# Designing a minibinder for ribosome-recycling factor

The surface this binder covers on ribosome-recycling factor is a patchwork of helices and loops, with nonpolar and charged side chains lying close together. The binder is a helical chain of 67 residues.

Target sequence: MAKYDKADLERRMHGAVESLKHDLAGLRTGRANAALLDPVTVEVYGSQMPLNQIASISVPEPRMLSVQVWDKANVGPVDKAIRSAGLGLNPIVDGQMLRLPIPEMTQERRKELSKLAGQYAEKARVAVRNVRRDGMDNLKQDENKKEISEDERKRHETEVQKLTDATIAEIDAAATAKEKEILG

Starting binder: ESFRARIERRYGVDASELDSLSPGDRLLAMVLIDDAIDRFEREGGDAEERRAKVEASVERLVAVFRR

This is the structural model for those sequences.
């Protein structure tokens, strides 16, 4: 076993928290993105044209796309092209503007994401407990080799436990905040 | 039974690329695919036509979210 190294334990525990933050970032619900319409081409006078060459696409709200068709003659063709693209979008026509609501996730699907957030938190807690175990094992070995006294080992064990408790608290808080964000 | 398993079983498509997406993007893609399938079912057509449309929908949405 390697010699006890407090800085290494701190780094590894921080790494568990950073890994959790990365995993939780992947649970962000999708938002409206103009790129969703990139596959759409529209038949205009016998030619297939990308939608962005005949309309302005914007994101006025987090779950709404807006398509402002430049030439009113193209409103029908644009509406048809979007409906036929297999993207699950159902335009609401308002003159030369098409509003494309992005469907909300159901409560059942939000519960799926919330459950996954809990699983990520448990993975992180396991990682932290492994770091704690390694630190305690190294301290016992250092004492057995007489590199530290019994009093020094006990002092270091208290430090490792304190770091563990703080790190677990950070993990629990991050998971709870994410679950609340998902479930609303 | 998961949404992916259901569409793979019902339409005979390979939707495994959905797993390459983040969980949030994957769930949004699944909602969009479900809405597209509702349209495909109303349009009719034979099983092969529906399979091809579902497969194309999966491919398009995965490509969009993978960016």
């Amino acid at each position: 076993m390697a010699k006890y190294d407090k800085a290494d334990l701190e780094r590894r525990m921080h790494g568990a928290v950073e890994s959790l933050k990365h995993d939780l970032a992947g649970l962000r619900t999708g938002r409206a993105n103009a790129a969703l319409l990139d596959p759409v081409t529209v038949e205009v006078y016998g030619s297939q044209m990308p939608l962005n060459q005949i309309a302005s696409i914007s994101v006025p709200e987090p779950r709404m796309l807006s398509v402002q068709v430049w030439d009113k003659a193209n409103v029908g063709p644009v509406d048809k092209a979007i409906r036929s693209a297999g993207l699950g979008l159902n335009p609401i026509v308002d003159g030369q503007m098409l509003r494309l609501p992005i469907p909300e996730m159901t409560q059942e699907r939000r519960k799926e994401l919330s459950k996954l957030a809990g699983q990520y938190a448990e993975k992180a807690r396991v990682a932290v407990r492994n770091v704690r175990r390694d630190g305690m094992d190294n301290l016992k070995q250092d004492e057995n080799k007489k590199e530290i006294s019994e009093d020094e080992r006990k002092r270091h064990e208290t430090e490792v436990q304190k770091l563990t408790d703080a790190t677990i608290a950070e993990i629990d808080a991050a998971a709870t905040a994410k679950e609340k964000e998902i479930l609303g | 039974e998961s949404f992916r398993a259901r569409i793979e079983r019902r339409y005979g498509v390979d939707a495994s690329e959905l797993d390459s997406l983040s969980p949030g993007d994957r769930l949004l893609a699944m909602v969009l695919i479900d809405d597209a399938i509702d349209r495909f079912e109303r349009e009719g057509g034979d099983a092969e036509e529906r399979r091809a449309k579902v497969e194309a929908s999966v491919e398009r949405l995965v490509a969009v979210f993978r960016r």

All structures here are computed, so read every effect on binding as a prediction rather than a measurement. Each variant is built on the best design so far, called the template, and every substitution is in the binder.

## Alanine in place of Asp35

What happens when helix 3 trades an acid for a methyl group?

Result: The substitution is expected to enhance affinity, and this variant becomes the template. The starting design has no reliably modelled placement on the target, whereas the variant docks with Ala35 against target Gly88. Glycine leaves the backbone exposed to close approach, and a charged carboxylate is probably costly to bury there.

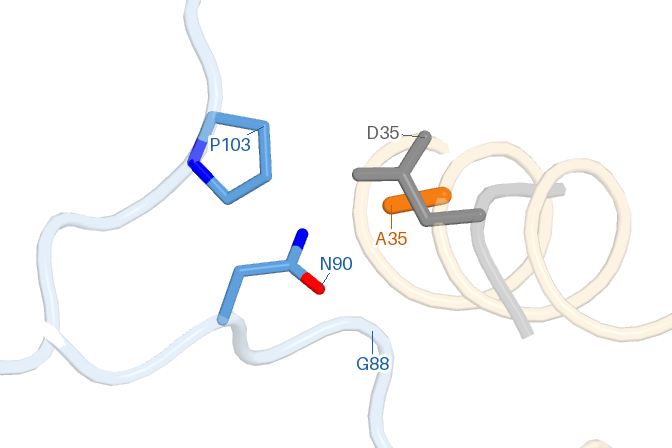
Alanine in place of Asp35 near target Gly88, Asn90 and Pro103, with the old side chain gray, the new one orange and target residues blue. The close-ups each come from a single predicted structure, whose polar contacts are dashed; the text goes by what most predictions agree on, which may be fewer bonds.

## Arginine in place of Ala36, tyrosine in place of Arg39, glutamate in place of Val64

How do two substitutions in helix 3 and one in helix 4 fare together?

Result: The predicted loss is large, and the template stays. In the template, Ala36 rests on target Gly86, Arg39 lies along target Arg83 and hydrogen-bonds to its backbone, and Val64 touches target Leu36 and Pro39. The variant has no dependable pose. Crowding at 36 or charge at 64 could be responsible, but the effects cannot be separated.

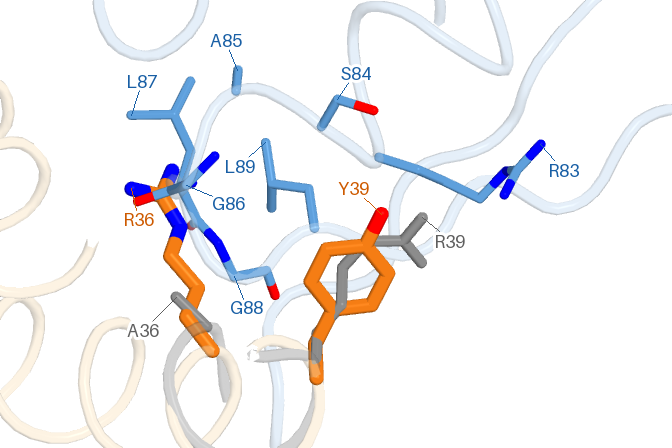
Arginine at 36 and tyrosine at 39, overlaid on the template's pose near target Arg83, Gly86 and Gly88.

## Aspartate in place of Leu32

What does an acid do at this position in helix 3?

Result: This variant scores far below the template and is dropped. Leu32 nestles against target Leu36 and Pro103, while with aspartate the binder can no longer be placed with confidence. A short, charged side chain likely gives up nonpolar packing and pays to shed its water as well.

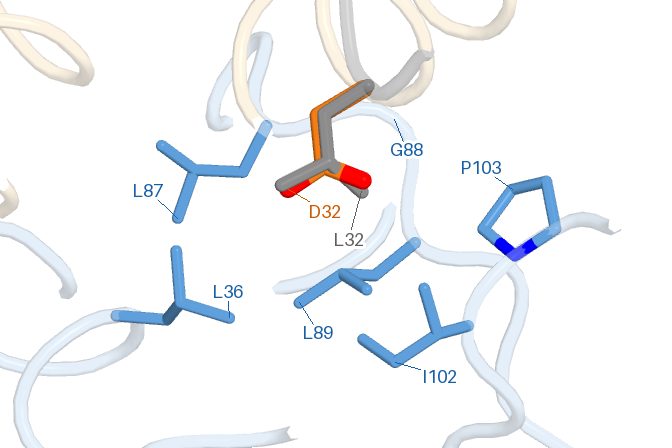
Aspartate in place of Leu32, overlaid on the template's pose near target Leu36, Leu87 and Pro103.

## Alanine in place of Val64

Does a smaller side chain in helix 4 matter?

Result: Predicted affinity is about the same, so valine stays. Alanine keeps the contact with target Leu36 but no longer reaches target Pro39, suggesting that valine gains little from the latter.

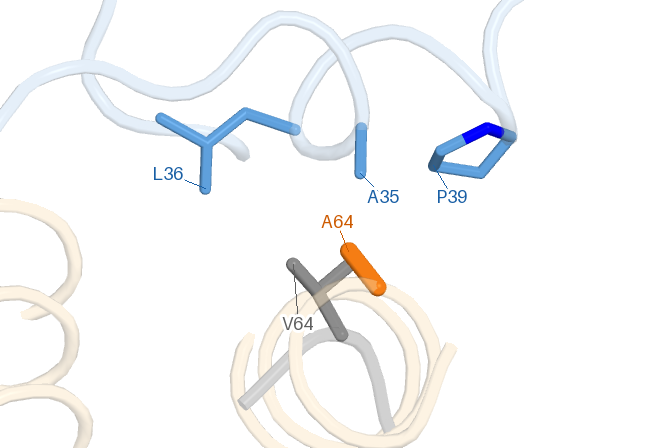
Alanine in place of Val64, beside target Ala35, Leu36 and Pro39.

## Glutamine in place of Met30

What comes of a polar side chain of similar length in helix 3?

Result: The variant is predicted to bind better and becomes the template. Met30 only grazes target Arg109, but Gln30 forms a hydrogen bond with it. An amide oxygen is a good acceptor for arginine, which plausibly explains the gain.

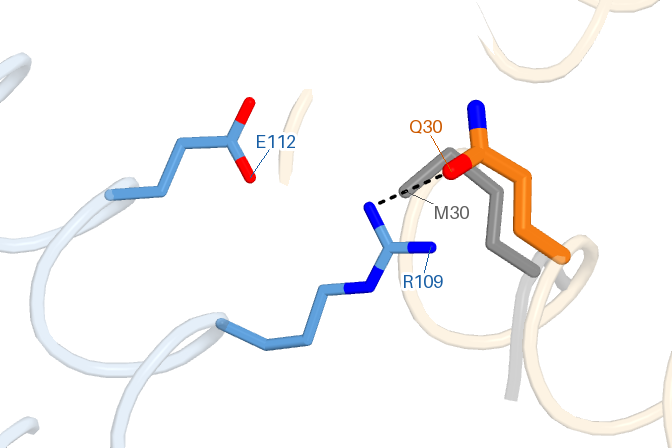
Glutamine in place of Met30, with target Arg109 and Glu112.

## Lysine in place of Leu27

How does a positive charge fare early in helix 3?

Result: It is expected to reduce affinity sharply, and leucine stays. Binder Leu27 sits among target Met105, Arg109, Glu112 and Leu113. Lysine forms a salt bridge with Glu112 and still touches Met105 and Leu113, but loses Arg109. Elsewhere, binder Arg60 meets target Ala85. The salt bridge apparently cannot repay the loss of leucine's branched, nonpolar fit, and Arg109 may repel the new charge.

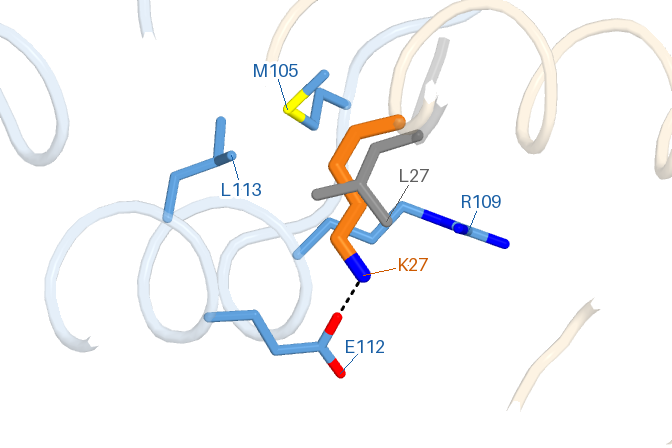
Lysine in place of Leu27, among target Met105, Arg109, Glu112 and Leu113.

## Proline in place of Ser22, methionine in place of Leu28

What follows from changing helix 3 and the loop before it together?

Result: The pair brings a predicted gain and is carried forward. Pro22 keeps serine's contact with target Gly26 but gives up a hydrogen bond to its backbone. Position 28 shifts its contact from target Gly30 to target Met105. Proline may stiffen the approach to the helix, and flexible methionine may suit its nonpolar partner, but neither can be credited alone.

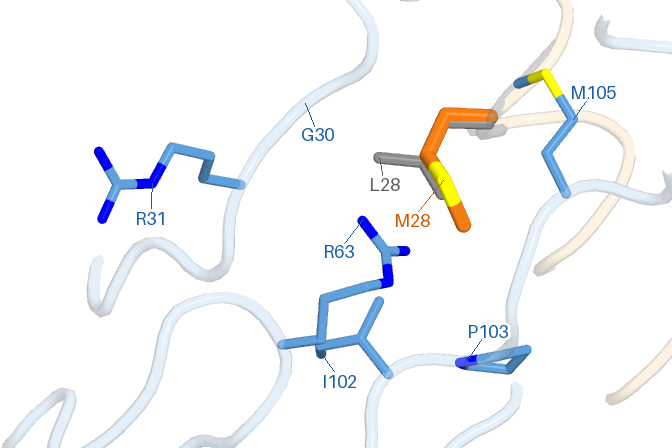
Methionine in place of Leu28, near target Gly30, Pro103 and Met105.

## Asparagine in place of Arg39

What is the effect of a shorter, neutral residue at this point in helix 3?

Result: The variant scores level with the template, which keeps arginine. Arg39 lies against target Arg83, despite their like charges, and in this template hydrogen-bonds to target Asn90. Asparagine keeps only the hydrogen bond. Lost packing and relieved repulsion may roughly cancel.

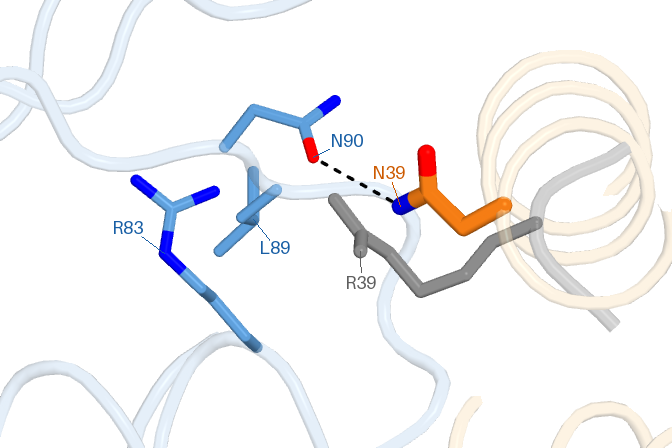
Asparagine in place of Arg39, near target Arg83 and Asn90.

## Glutamine in place of Met28

How does an amide compare with methionine here in helix 3?

Result: Expected affinity hardly moves, and methionine stays. Gln28 touches target Gly30 instead of target Met105, while binder Val31 picks up a Met105 contact, perhaps compensating. Methionine itself seems inessential at 28.

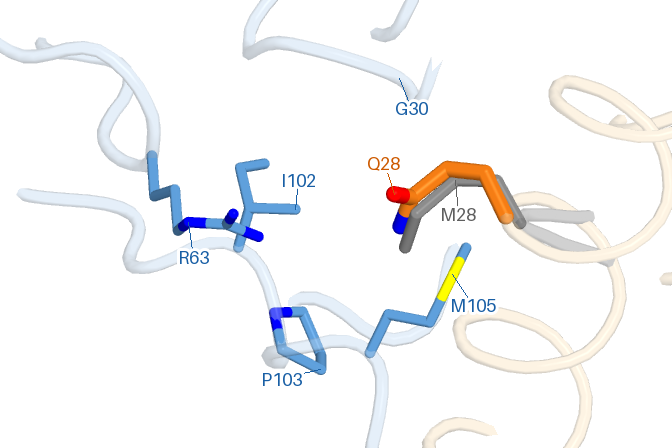
Glutamine in place of Met28, near target Gly30 and Met105.

## Serine in place of Leu32

What does a small, uncharged polar residue do at this helix 3 site?

Result: This variant is predicted to bind worse and is set aside. Leucine's packing against target Leu36 and Pro103 gives way to faint contact with target Leu87, Gly88 and Pro103. Serine's predicted loss is milder than aspartate's on an earlier template, suggesting that losing nonpolar bulk hurts and adding negative charge hurts further.

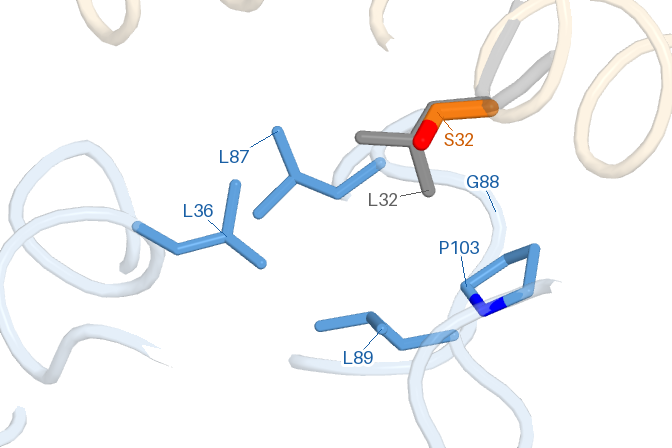
Serine in place of Leu32, near target Leu36, Leu87, Gly88 and Pro103.

## Threonine in place of Val31

What happens when a hydroxyl replaces a methyl group in helix 3?

Result: The variant scores above the template and replaces it. Thr31 keeps valine's contact with target Pro103, adds target Met105 and hydrogen-bonds to target Arg109. Salt bridges also appear from binder Asp34 to target Arg109 and from binder Arg26 to target Glu112. Threonine probably suits this boundary between nonpolar and charged surface because it keeps valine's shape while offering a polar group.

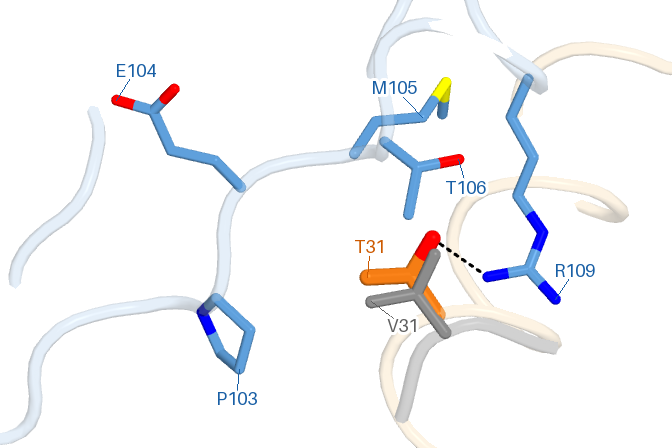
Threonine in place of Val31, beside target Pro103, Met105 and Arg109.

## Glutamate in place of Asp25

Does lengthening this acid in helix 3 make a difference?

Result: No real change in affinity is predicted, so aspartate stays. Both side chains merely brush target Arg28, and the extra reach produces no salt bridge.

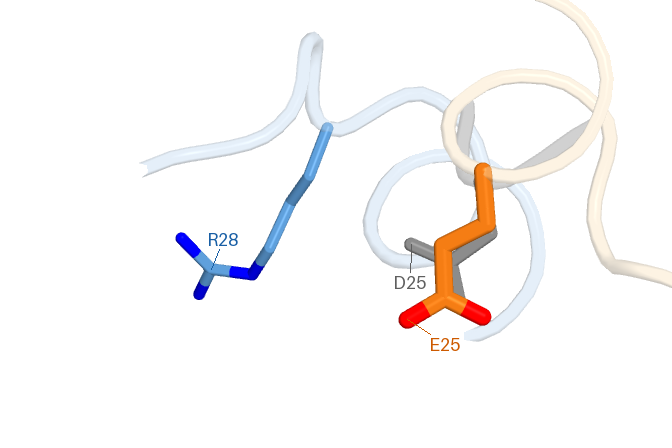
Glutamate in place of Asp25, with target Arg28.

## Tyrosine in place of Arg26, tryptophan in place of Leu27, glutamine in place of Arg67

How do two aromatics in helix 3 fare alongside an amide at the chain's end?

Result: Together they are expected to reduce affinity greatly, and the template stands. Tyr26 loses the salt bridge to target Glu112. Trp27 touches target Arg109, Glu112 and Leu113 but loses Met105. Position 67 remains only loosely in contact, near target Ala35 and Asp38.

Binder Met28 also leaves target Met105, and binder Asp34 loses its bridge to target Arg109, although binder Val64 gains target Ala35. Bulky tryptophan may push this region out of place, but its effect is not isolated.

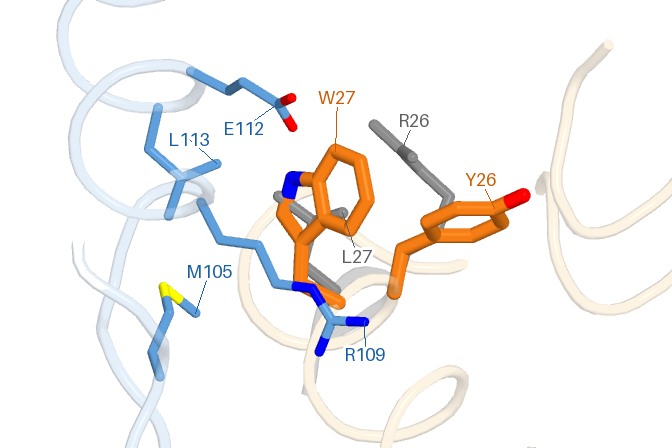
Tyrosine at 26 and tryptophan at 27, near target Met105, Arg109, Glu112 and Leu113.

## Asparagine in place of Ala35

What does a neutral amide do at this position in helix 3?

Result: It scores about even with the template, so alanine stays. Asn35 keeps the contact with target Gly88, hydrogen-bonds to its backbone and reaches target Pro103. The cost of burying an amide may offset these additions. Since asparagine resembles aspartate in size, charge is the likelier drawback of the original Asp35.

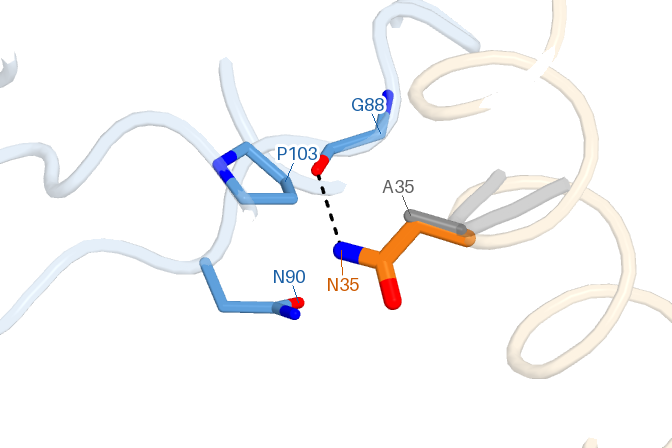
Asparagine in place of Ala35, near target Gly88, Asn90 and Pro103.

## Serine in place of Asp25, asparagine in place of Arg26, phenylalanine in place of Val64

What comes of two neutral polar residues in helix 3 and an aromatic in helix 4?

Result: The combination is predicted to bind better and becomes the template. Ser25, like aspartate, only skims target Arg28, and Asn26 gives up the salt bridge to target Glu112. Phe64 spreads over target Asn33, Ala35 and Leu36, where valine touches Leu36 and Pro39. Binder Met28 gains target Thr29, while binder Leu32 loses target Leu36.

The ring's broad surface is a plausible source of the gain, though it is never tested alone. The salt bridge from position 26 appears dispensable here.

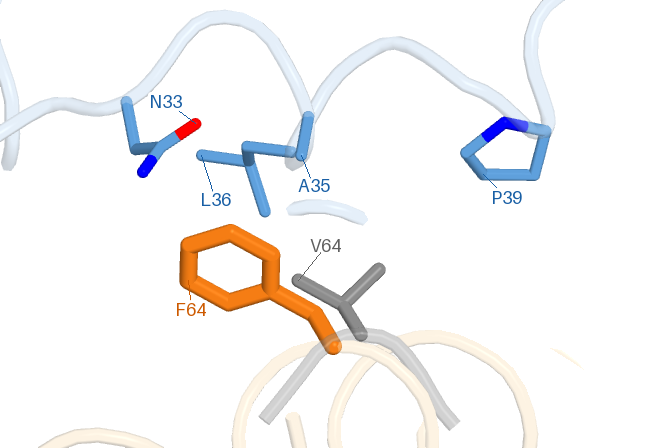
Phenylalanine in place of Val64, near target Asn33, Ala35, Leu36 and Pro39.

## Proline in place of Ala35, asparagine in place of Ala36

What happens when these neighbouring alanines in helix 3 both change?

Result: A large loss is predicted, and both alanines stay. Pro35 still touches target Gly88. Asn36 keeps alanine's contact with target Gly86 and adds hydrogen bonds to the backbone of both glycines. Binder Arg60 gains target Leu87, but binder Phe40 leaves target Gly86 and binder Arg67 leaves target Ala35.

These contacts do not readily explain so large a loss. Proline lacks a backbone NH and may distort the helix, or asparagine may crowd the target loop.

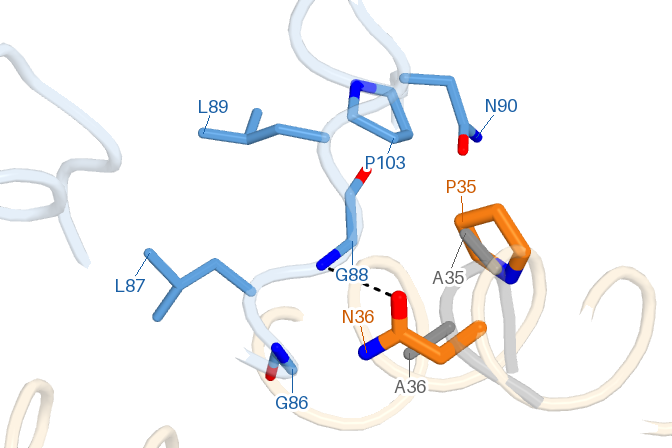
Proline at 35 and asparagine at 36, beside target Gly86, Leu87 and Gly88.

## The best design

The overall best comes from the variant that introduces Ser25, Asn26 and Phe64, and it also carries Pro22, Met28, Gln30, Thr31 and Ala35. It is predicted to bind far better than the start, with a confidently modelled interface.

Final binder: ESFRARIERRYGVDASELDSLPPGSNLMAQTLIDAAIDRFEREGGDAEERRAKVEASVERLVAFFRR

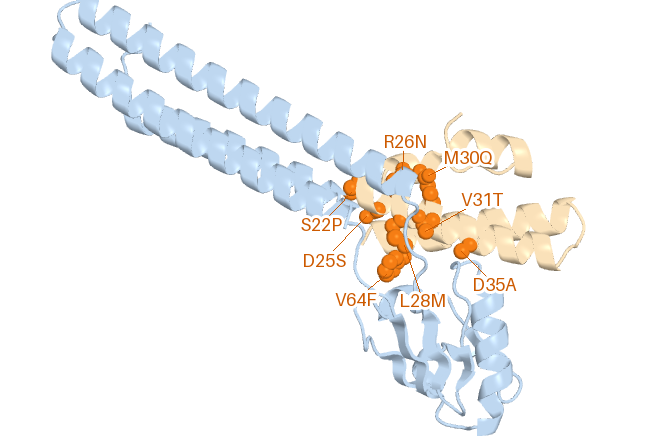
The final complex, with the target pale blue, the binder pale orange and side chains that differ from the start as orange spheres.

## What this target wants from a binder

The predictions favor an interface carried mainly by binder helix 3. Its nonpolar anchors are Leu27, against target Met105 and Leu113, and Leu32, against target Pro103. Target Arg109 is best met by hydrogen-bond acceptors at binder positions 30 and 31, supported by a salt bridge from binder Asp34.

Facing target Gly86 and Gly88, the models favor small, uncharged residues: alanine or asparagine at 35, and alanine at 36, which is never varied alone. In helix 4, phenylalanine at 64 covers the surface around target Leu36, though its benefit is seen only in combination. Binder positions 25, 28 and 39 tolerate the single substitutions tried.

The predictions argue against lysine at 27, aspartate or serine at 32, and aspartate at 35. Tryptophan at 27, proline at 35, larger residues at 36 and glutamate at 64 are suspect, but appear only alongside other changes. A new hydrogen bond or salt bridge seems most useful where it leaves the existing packing intact.